# Engineering a nanobody against a BON domain-containing protein

The target is a BON domain-containing protein from Cupriavidus, possibly a single domain of it. The binder is a nanobody with three variable loops, CDR1 to CDR3.

Target sequence: MATQNYFGYVVRGSARPLADALFEASVSVERDGQTVILSGPLGSHRTLERAMAEGIAWGKVWIDMRELGYTDIRGSQRKTGLRTN

Starting nanobody: QLQLVESGGGLVQPGGSLRLSCEASGFTSSRNSVGWYRQAPGKQRELVAFISSKGFAGYADSVKGRFTISRDNAKNTVYLQMNSLRPEDTAIYYCATLRRRSPYSRIYEAYWGKGTPVTVSS

This is the structural model for those sequences.
């Protein structure tokens, strides 16, 4: 399991062994000690490290998309800069 | 020119269904994460569902089991199938995507549709 802090969330990437020497990625995201999302299966990967990294990447995208919803709508088709750490 | 156009909103009775469409032009939406959001009057806009560039979906707890996000790459379109609709689902629904400013940038640019209104009323 790999763990990363991201915009006040805790992102925990996981990998589950599969039969063909592959690893199934997943991720959990927590805020204030509560789980806010569990991803479910996120595909197969050749290494445990790669599966955990893909899980974390999905979790960060989820956080970015969720936080984007809290910004003001600035009209359709308009660009908005979004910073990530 | 990059555009997202939502359609499929309307008036529906409680328990009914609607399918929203988010058609992308000027870019390939399947290479990007696409989210559906909703905003009711006087409420904060919330993420309802998203689909990752790799096709993996996530949902808000309030819609799990009722809403399904999907993608049709041939049509460059993302759908939100909304079943078992409730009056509290009444909102303007928006689609949005995040894209990198360049392959080497950490800065994402957000693109929003205009929104499509959904009213669930008896």
């Amino acid at each position: 399991m790999a763990t990363q802090n991201y915009f006040g969330y805790v992102v925990r990437g996981s990998a589950r062994p599969l039969a063909d020497a592959l690893f199934e990625a997943s991720v959990s995201v927590e805020r204030d000690g509560q789980t806010v999302i569990l991803s479910g299966p996120l595909g197969s990967h050749r290494t445990l490290e790669r599966a955990m990294a893909e899980g974390i990447a999905w979790g960060k995208v989820w956080i970015d998309m969720r936080e984007l919803g809290y910004t003001d709508i600035r009209g359709s088709q308009r660009k908005t800069g979004l910073r990530t750490n | 020119q990059l555009q997202l156009v939502e359609s499929g909103g309307g008036l529906v009775q409680p328990g009914g269904s609607l399918r929203l469409s988010c058609e992308a032009s000027g870019f390939t939406s399947s290479r990007n994460s696409v989210g559906w959001y909703r905003q009711a009057p006087g409420k904060q806009r919330e993420l309802v569902a998203f689909i990752s560039s790799k096709g993996f979906a996530g949902y808000a707890d309030s819609v799990k089991g009722r809403f399904t996000i999907s993608r049709d790459n041939a049509k460059n379109t993302v759908y939100l199938q909304m079943n078992s609709l409730r009056p509290e689902d009444t909102a303007i629904y928006y689609c949005a995507t995040l894209r990198r400013r360049s392959p080497y940038s950490r800065i994402y640019e957000a693109y929003w549709g205009k929104g499509t209104p959904v009213t669930v009323s008896s």

The site centres on a helical stretch of the target that mixes hydrophobic residues (W58, V61, W62, M65, L68) with acidic ones (E54, D64), bordered by strands and loops. Numbering is sequential along each chain and follows no antibody scheme.

Every structure and binding outcome here is computed; none is measured. Each design mutates the best binder so far, called the parent sequence.

## Design 1: S52L and K54N

In CDR2, S52 grazes target W58, and K54 forms a salt bridge with target E54. With S52L and K54N engineered in, the target is predicted to find the binder a looser partner. No reliable pose emerges. Leucine may crowd the helix, but its effect cannot be separated from the loss of charge. The parent sequence stays.

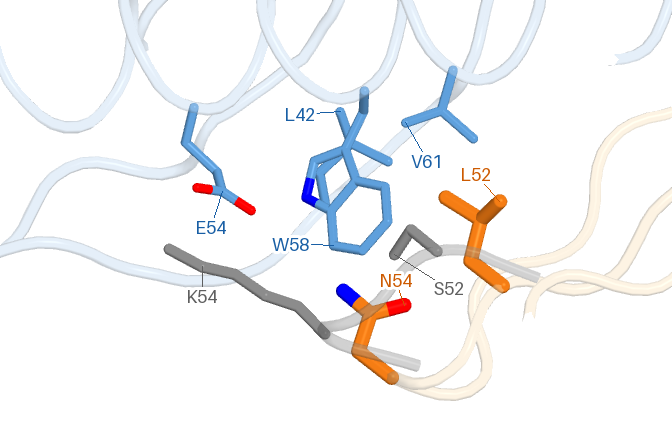
S52L and K54N near target E54, W58 and V61, with old side chains gray, new ones orange and target residues blue. These views use one predicted model apiece and draw its polar contacts as dashes; only those that persist from model to model count as bonds in the text.

## Design 2: R31S, S33P, F56S and E109D

In CDR1, R31 has no lasting contact, and S33 brushes target V61 and M65. Binder F56 rests on target L42 and G43, while E109 in CDR3 grazes target T80. The modelled complex holds about as tightly as that of the parent sequence, which is retained.

P33 now packs against target V61 and M65, S56 only skims target W58, and S31 and D109 stay unengaged. A gain in one loop may offset a loss in another.

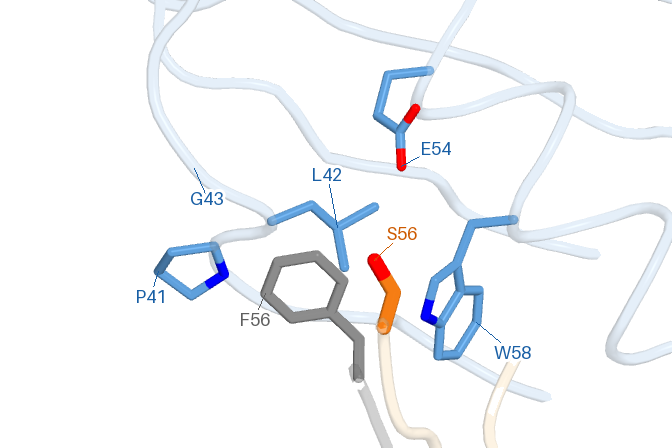
F56S beside target L42, G43 and W58.

## Design 3: G35A, F50V, F56M and Y111F

G35 in CDR1 lightly touches target M65. In CDR2, F50 covers target W58, V61 and W62, and F56 meets target L42 and G43. Y111 in CDR3 has no steady partner. If these mutations are made, the binder is expected to bind worse. The pose is uncertain, and the set is dropped. Shrinking F50 could leave a hydrophobic patch uncovered, although any of the four changes may contribute.

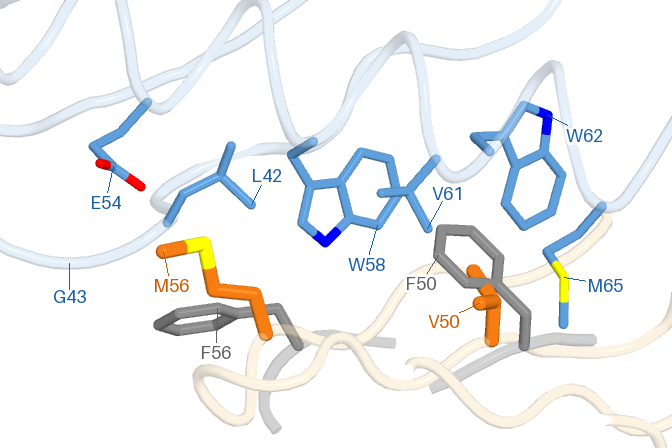
F50V and F56M with target L42, W58, V61 and W62.

## Design 4: A110W

The methyl group of A110, in CDR3, sits against target L68. With A110W, the target is predicted to find the binder a far looser partner, so alanine stays. No dependable pose is found. The likely reason is steric: a space that suits a methyl group may have no room for an indole ring.

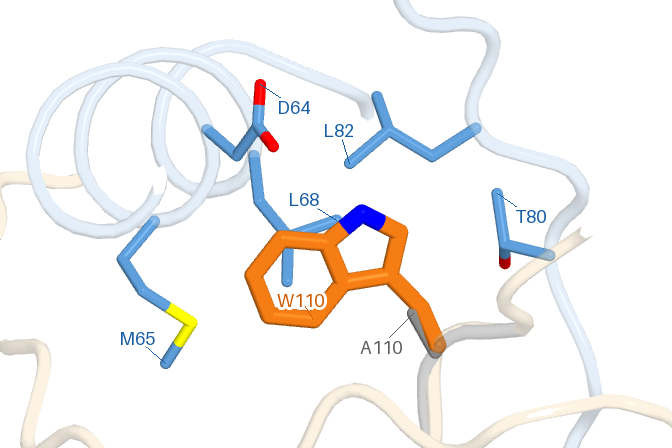
A110W laid onto the parent pose, near target M65, L68 and L82.

## Design 5: F50R

The ring of binder F50 lies on target W58, V61 and W62. The F50R complex is computed to hold far less tightly than that of the parent sequence, and it has no well-defined pose. Arginine probably brings an unpaired charge into a nonpolar patch while giving up aromatic packing. F50 is kept.

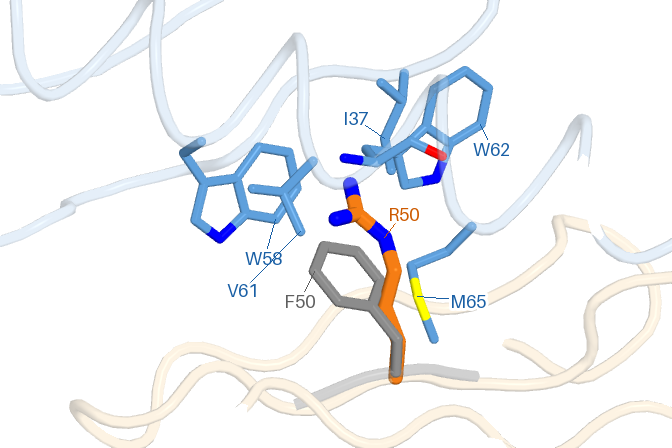
F50R laid onto the parent pose, facing target W58, V61 and W62.

## Design 6: K54A, R106I, Y108F and E109V

Binder K54 pairs with target E54. In CDR3, R106 grazes target L82 and T84, Y108 leans on target T84, and E109 brushes target T80. With these mutations, the binder is predicted to bind about equally well, and the parent sequence stands.

A54 and V109 lose contact, and I106 and F108 only skim the target's C-terminal loop. Binder R100 gains a hydrogen bond to target Y6 and a salt bridge to target D64, while framework R45 loses its bonds to the backbone of target G69 and T71. These changes may cancel, and the K54 salt bridge appears dispensable.

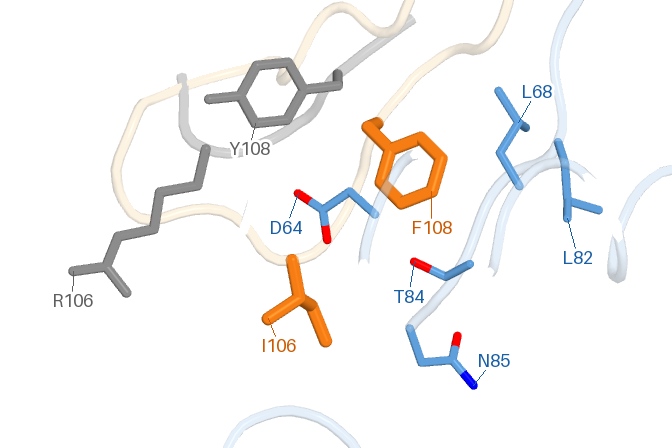
Y108F and R106I near target L82, T84 and N85.

## Design 7: I107D

I107 in CDR3 makes only glancing contact with target G81 and L82. With I107D, the target is predicted to find the binder a tighter partner, and this becomes the parent sequence.

The pose shifts, leaving D107 just touching target K79 and T80. Such faint contacts do not explain the gain, though an acid may suit this basic stretch of the target.

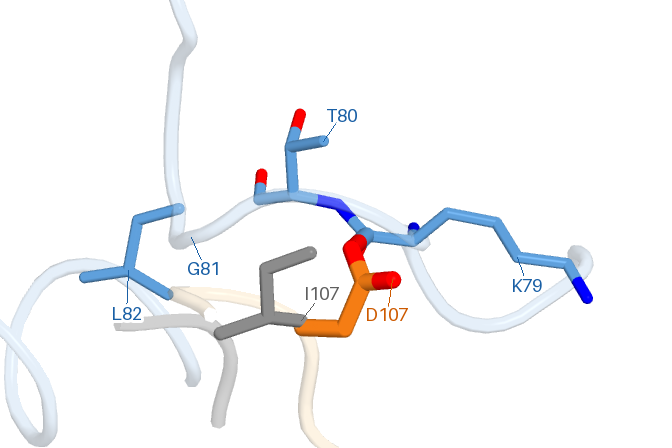
I107D alongside target K79, T80, G81 and L82.

## Design 8: R100Y and Y108R

In the current CDR3, R100 has no steady contact and Y108 rests on target G81. The doubly mutated complex is predicted to hold more tightly than that of the parent sequence, and both mutations are carried forward.

In a shifted pose, Y100 hydrogen-bonds to target D64, while R108 packs against the same aspartate and forms a salt bridge with it. Giving this carboxylate complementary partners probably helps, though neither mutation is tested alone.

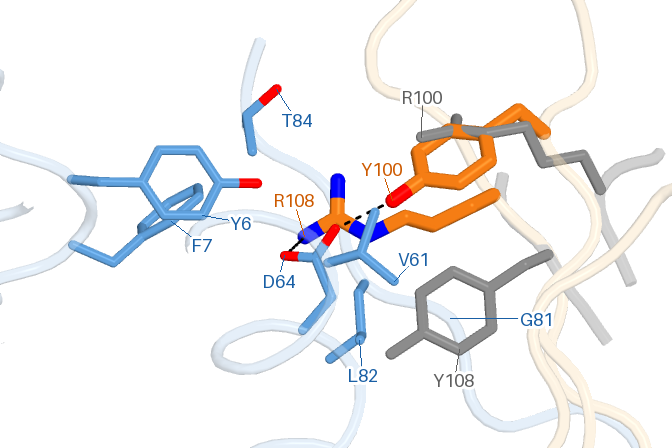
R100Y and Y108R around target Y6, F7 and D64.

## Design 9: S33P, S52T, K54G and F56S

Binder S33 grazes target V61 and M65, S52 grazes target W58, and K54 pairs with target E54. Binder F56 lies on target L42 and G43, with its backbone hydrogen-bonded to target W58. If these mutations are made, the binder is expected to bind better. All four enter the parent sequence.

The pose moves again. P33 packs against target V61 and M65, and T52 against target W58 and V61. T52 and S56 both hydrogen-bond to target E54, which G54 hardly reaches. The backbone of binder A57 now bonds to target W58, and binder R106 and R108 meet target F7, while framework contacts with target Y70 and R66 disappear.

S33P and F56S bring no net gain in Design 2, so any benefit from them probably depends on the surrounding sequence.

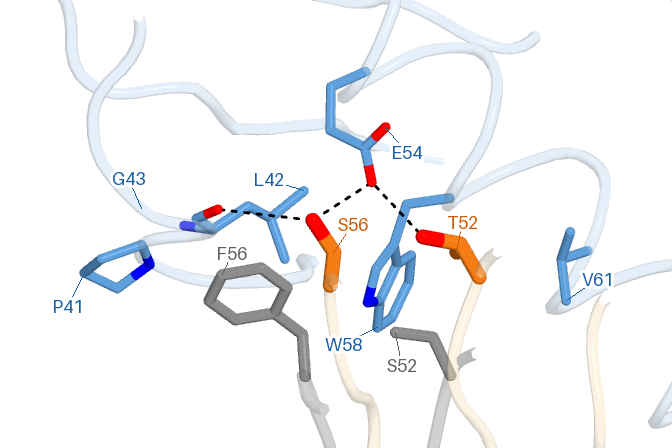
S52T and F56S near target E54, W58 and V61.

## Design 10: G35Y, F50Y, R106K and R108K

Binder G35 brushes target M65, F50 covers target W58, V61 and W62, and R106 leans on target F7. Binder R108 pairs with target D64, hydrogen-bonds to target Y6 and packs against target F7 and L82. With these mutations, the target is predicted to find the binder a far looser partner, and none is kept.

Without a reliable pose, the cause is open. Tyrosine may overfill position 35, and lysine keeps arginine's charge but lacks its flat, hydrogen-bonding guanidinium group.

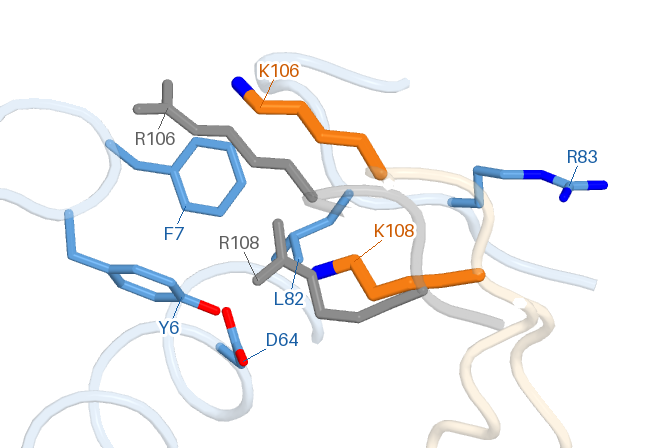
R106K and R108K laid onto the parent pose, near target Y6, F7 and D64.

## Design 11: S56Y, A96F, R106I and Y111A

Binder S56 hydrogen-bonds to target E54. In CDR3, A96 grazes target M65 and L68, R106 meets target F7, and Y111 brushes target N85. The modelled complex holds far less tightly than that of the parent sequence, which stays.

Y56 spreads over target L42, G43, H45 and E54 without the hydrogen bond. F96 presses on target M65 and L68, I106 still meets target F7, and A111 loses contact. The pose shifts, and framework W112 leaves target L68. The added bulk may displace more useful contacts than it creates.

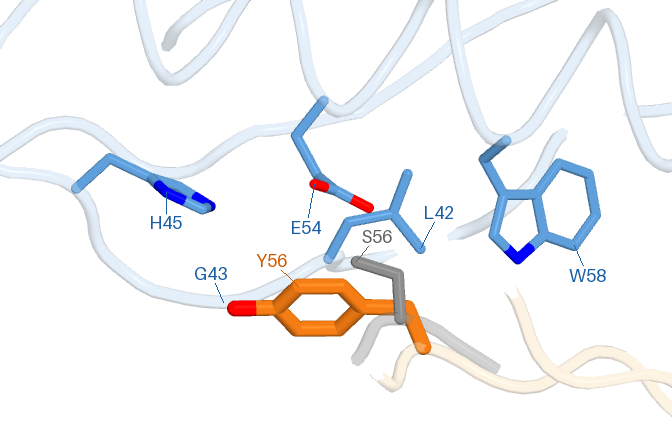
S56Y beside target L42, G43, H45 and E54.

## Design 12: G35M

Binder G35, which has no side chain, only just reaches target M65. If G35M is made, the binder is predicted to bind worse, so glycine remains.

M35 does pack against target M65, but the pose shifts. Framework Y37 loses its hydrogen bond to the backbone of target M65 and trades target G69 for Y70, while binder T52 leaves target V61. Glycine probably lets the helix approach closely.

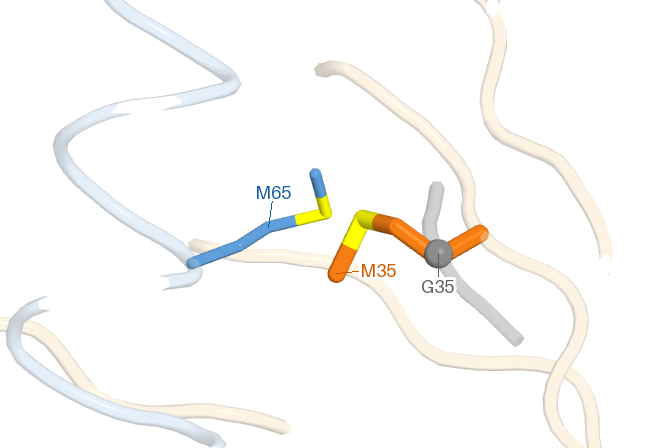
G35M next to target M65.

## Design 13: T52V and Y111Q

Binder T52 hydrogen-bonds to target E54 and packs against target W58 and V61, while Y111 skims target N85. With both mutations, the target is expected to find the binder a far looser partner. Neither is kept.

V52 preserves the packing but lacks the hydroxyl, and Q111 is unengaged. Binder S56 also loses target E54, and A57 its bond to target W58, although framework contacts with target Y70 and R66 return. The threonine hydroxyl may organize the polar contacts of CDR2, but Y111Q could share the blame.

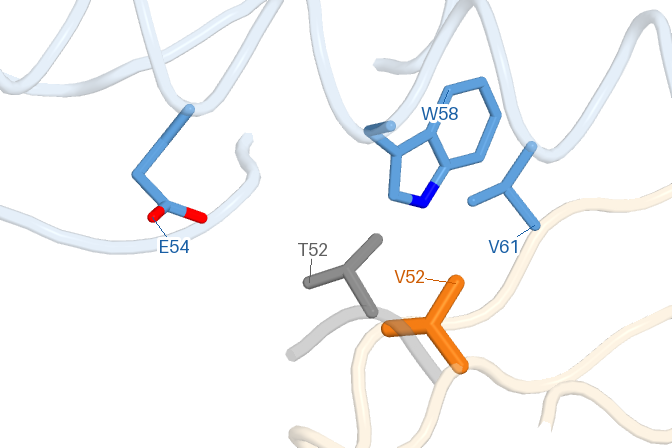
T52V with target E54, W58 and V61.

## Design 14: L98F and R108Y

L98 in CDR3 lies against target D64 and M65, and R108 engages target Y6, F7, D64 and L82. The variant complex is computed to hold far less tightly than that of the parent sequence, and is set aside.

In a shifted pose, F98 also reaches target L68, while Y108 merely grazes target L68 and R78. Binder R106 takes over the salt bridge to target D64. Losing the R108 contacts while fitting in a larger residue at 98 is a plausible cause.

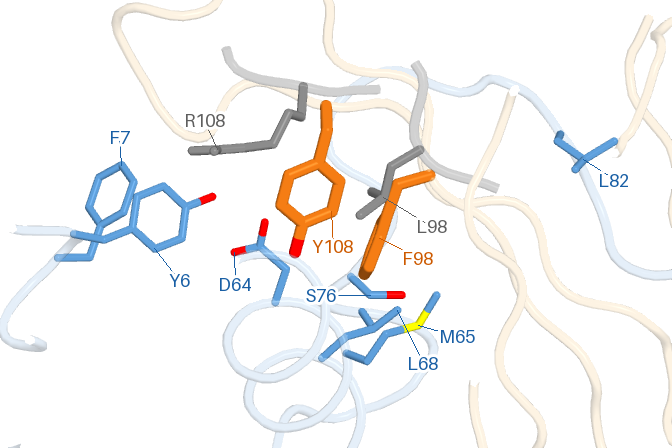
L98F and R108Y near target F7, D64, M65 and L68.

## Design 15: A57S

A57 in CDR2 hydrogen-bonds to target W58 through its backbone. If A57S is made, the binder is predicted to bind about equally well, and the parent sequence is unchanged. S57 keeps the bond, and binder E109 gains contact with target R83. A backbone interaction presumably tolerates either small side chain.

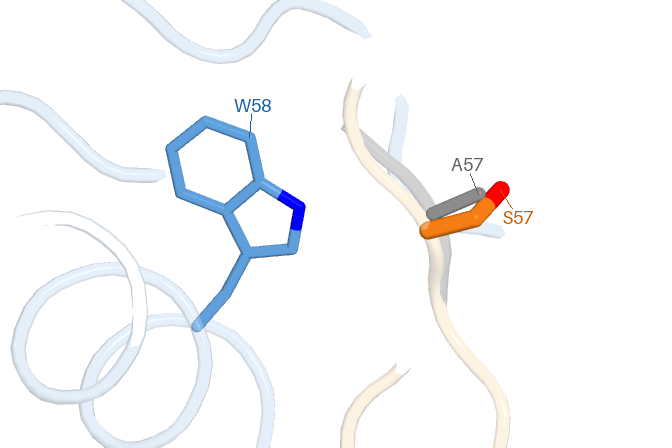
A57S beside target W58.

## Design 16: D107P and R108Y

Binder D107 now forms a salt bridge with target R83, and R108 engages target Y6, F7, D64 and L82. With both mutations, the target is predicted to find the binder an essentially unchanged partner, so the parent sequence stays.

Y108 has no steady contact, but the pose shifts and P107 packs against target D64 and I73. The backbones of binder P103 and S105 bond to target K60 and Y6, respectively. Proline may favor another loop arrangement that compensates for the lost arginine.

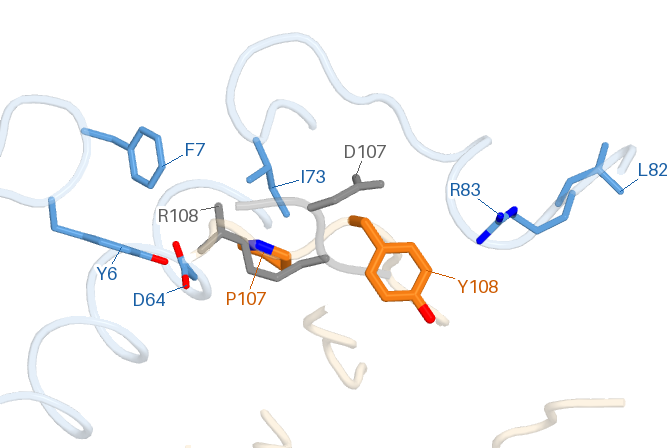
D107P and R108Y near target Y6, D64, I73 and R83.

## Design 17: L98I and Y111F

Binder L98 rests on target D64 and M65, and Y111 brushes target N85. The modelled complex holds about as tightly as that of the parent sequence, which is retained.

I98 keeps leucine's contacts and adds target L82, and F111 settles against target N85. Binder R108 gains a backbone hydrogen bond with target G81, and W112 meets target T84. These additions all involve the target's terminal loop, where they may count for little.

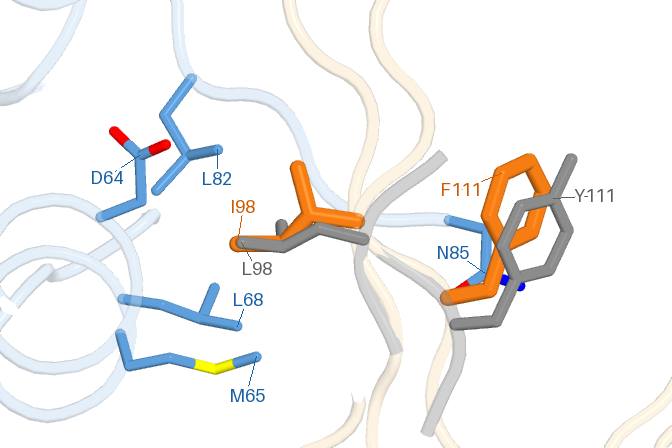
L98I and Y111F with target D64, M65, L82 and N85.

## What the target wants from a binder

The best sequence is Design 9, which carries S33P, S52T, K54G, F56S, R100Y, I107D and Y108R. It has a confidently modelled interface and is predicted to bind far better than the starting nanobody.

Final sequence: QLQLVESGGGLVQPGGSLRLSCEASGFTSSRNPVGWYRQAPGKQRELVAFITSGGSAGYADSVKGRFTISRDNAKNTVYLQMNSLRPEDTAIYYCATLRYRSPYSRDREAYWGKGTPVTVSS

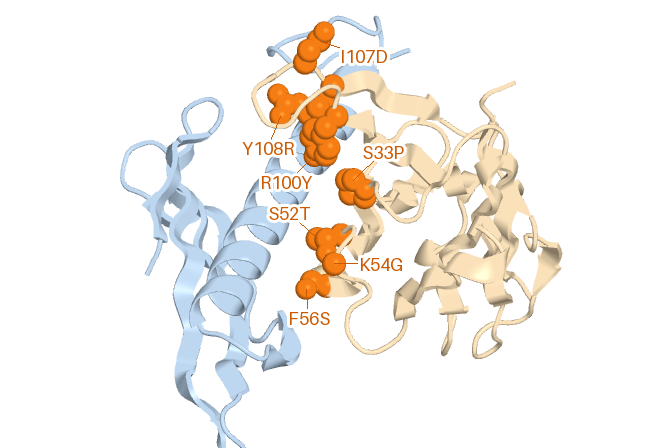
The final complex, with the target pale blue, the binder pale orange and side chains that differ from the start as orange spheres.

The predictions favor close nonpolar packing along the target helix. Aromatic F50 covers target W58, V61 and W62; binder P33, Y37, L47 and an aliphatic residue at 98 surround target M65; and binder A110 and W112 meet target L68.

They also favor polar partners for the target's charges: small hydroxyl-bearing residues at binder positions 52 and 56 for target E54, Y100 and R108 for target D64, and D107 for target R83. Much of this evidence comes from combined mutations, and a CDR3 with P107 and Y108 fares about as well.

The predictions disfavor bulk at binder positions 35 and 110, arginine at 50 and, less certainly, removal of the hydroxyl at 52 or large rings at 56, 96 and 98. On this target, a larger side chain that adds contact but unseats its neighbors appears to be a poor trade.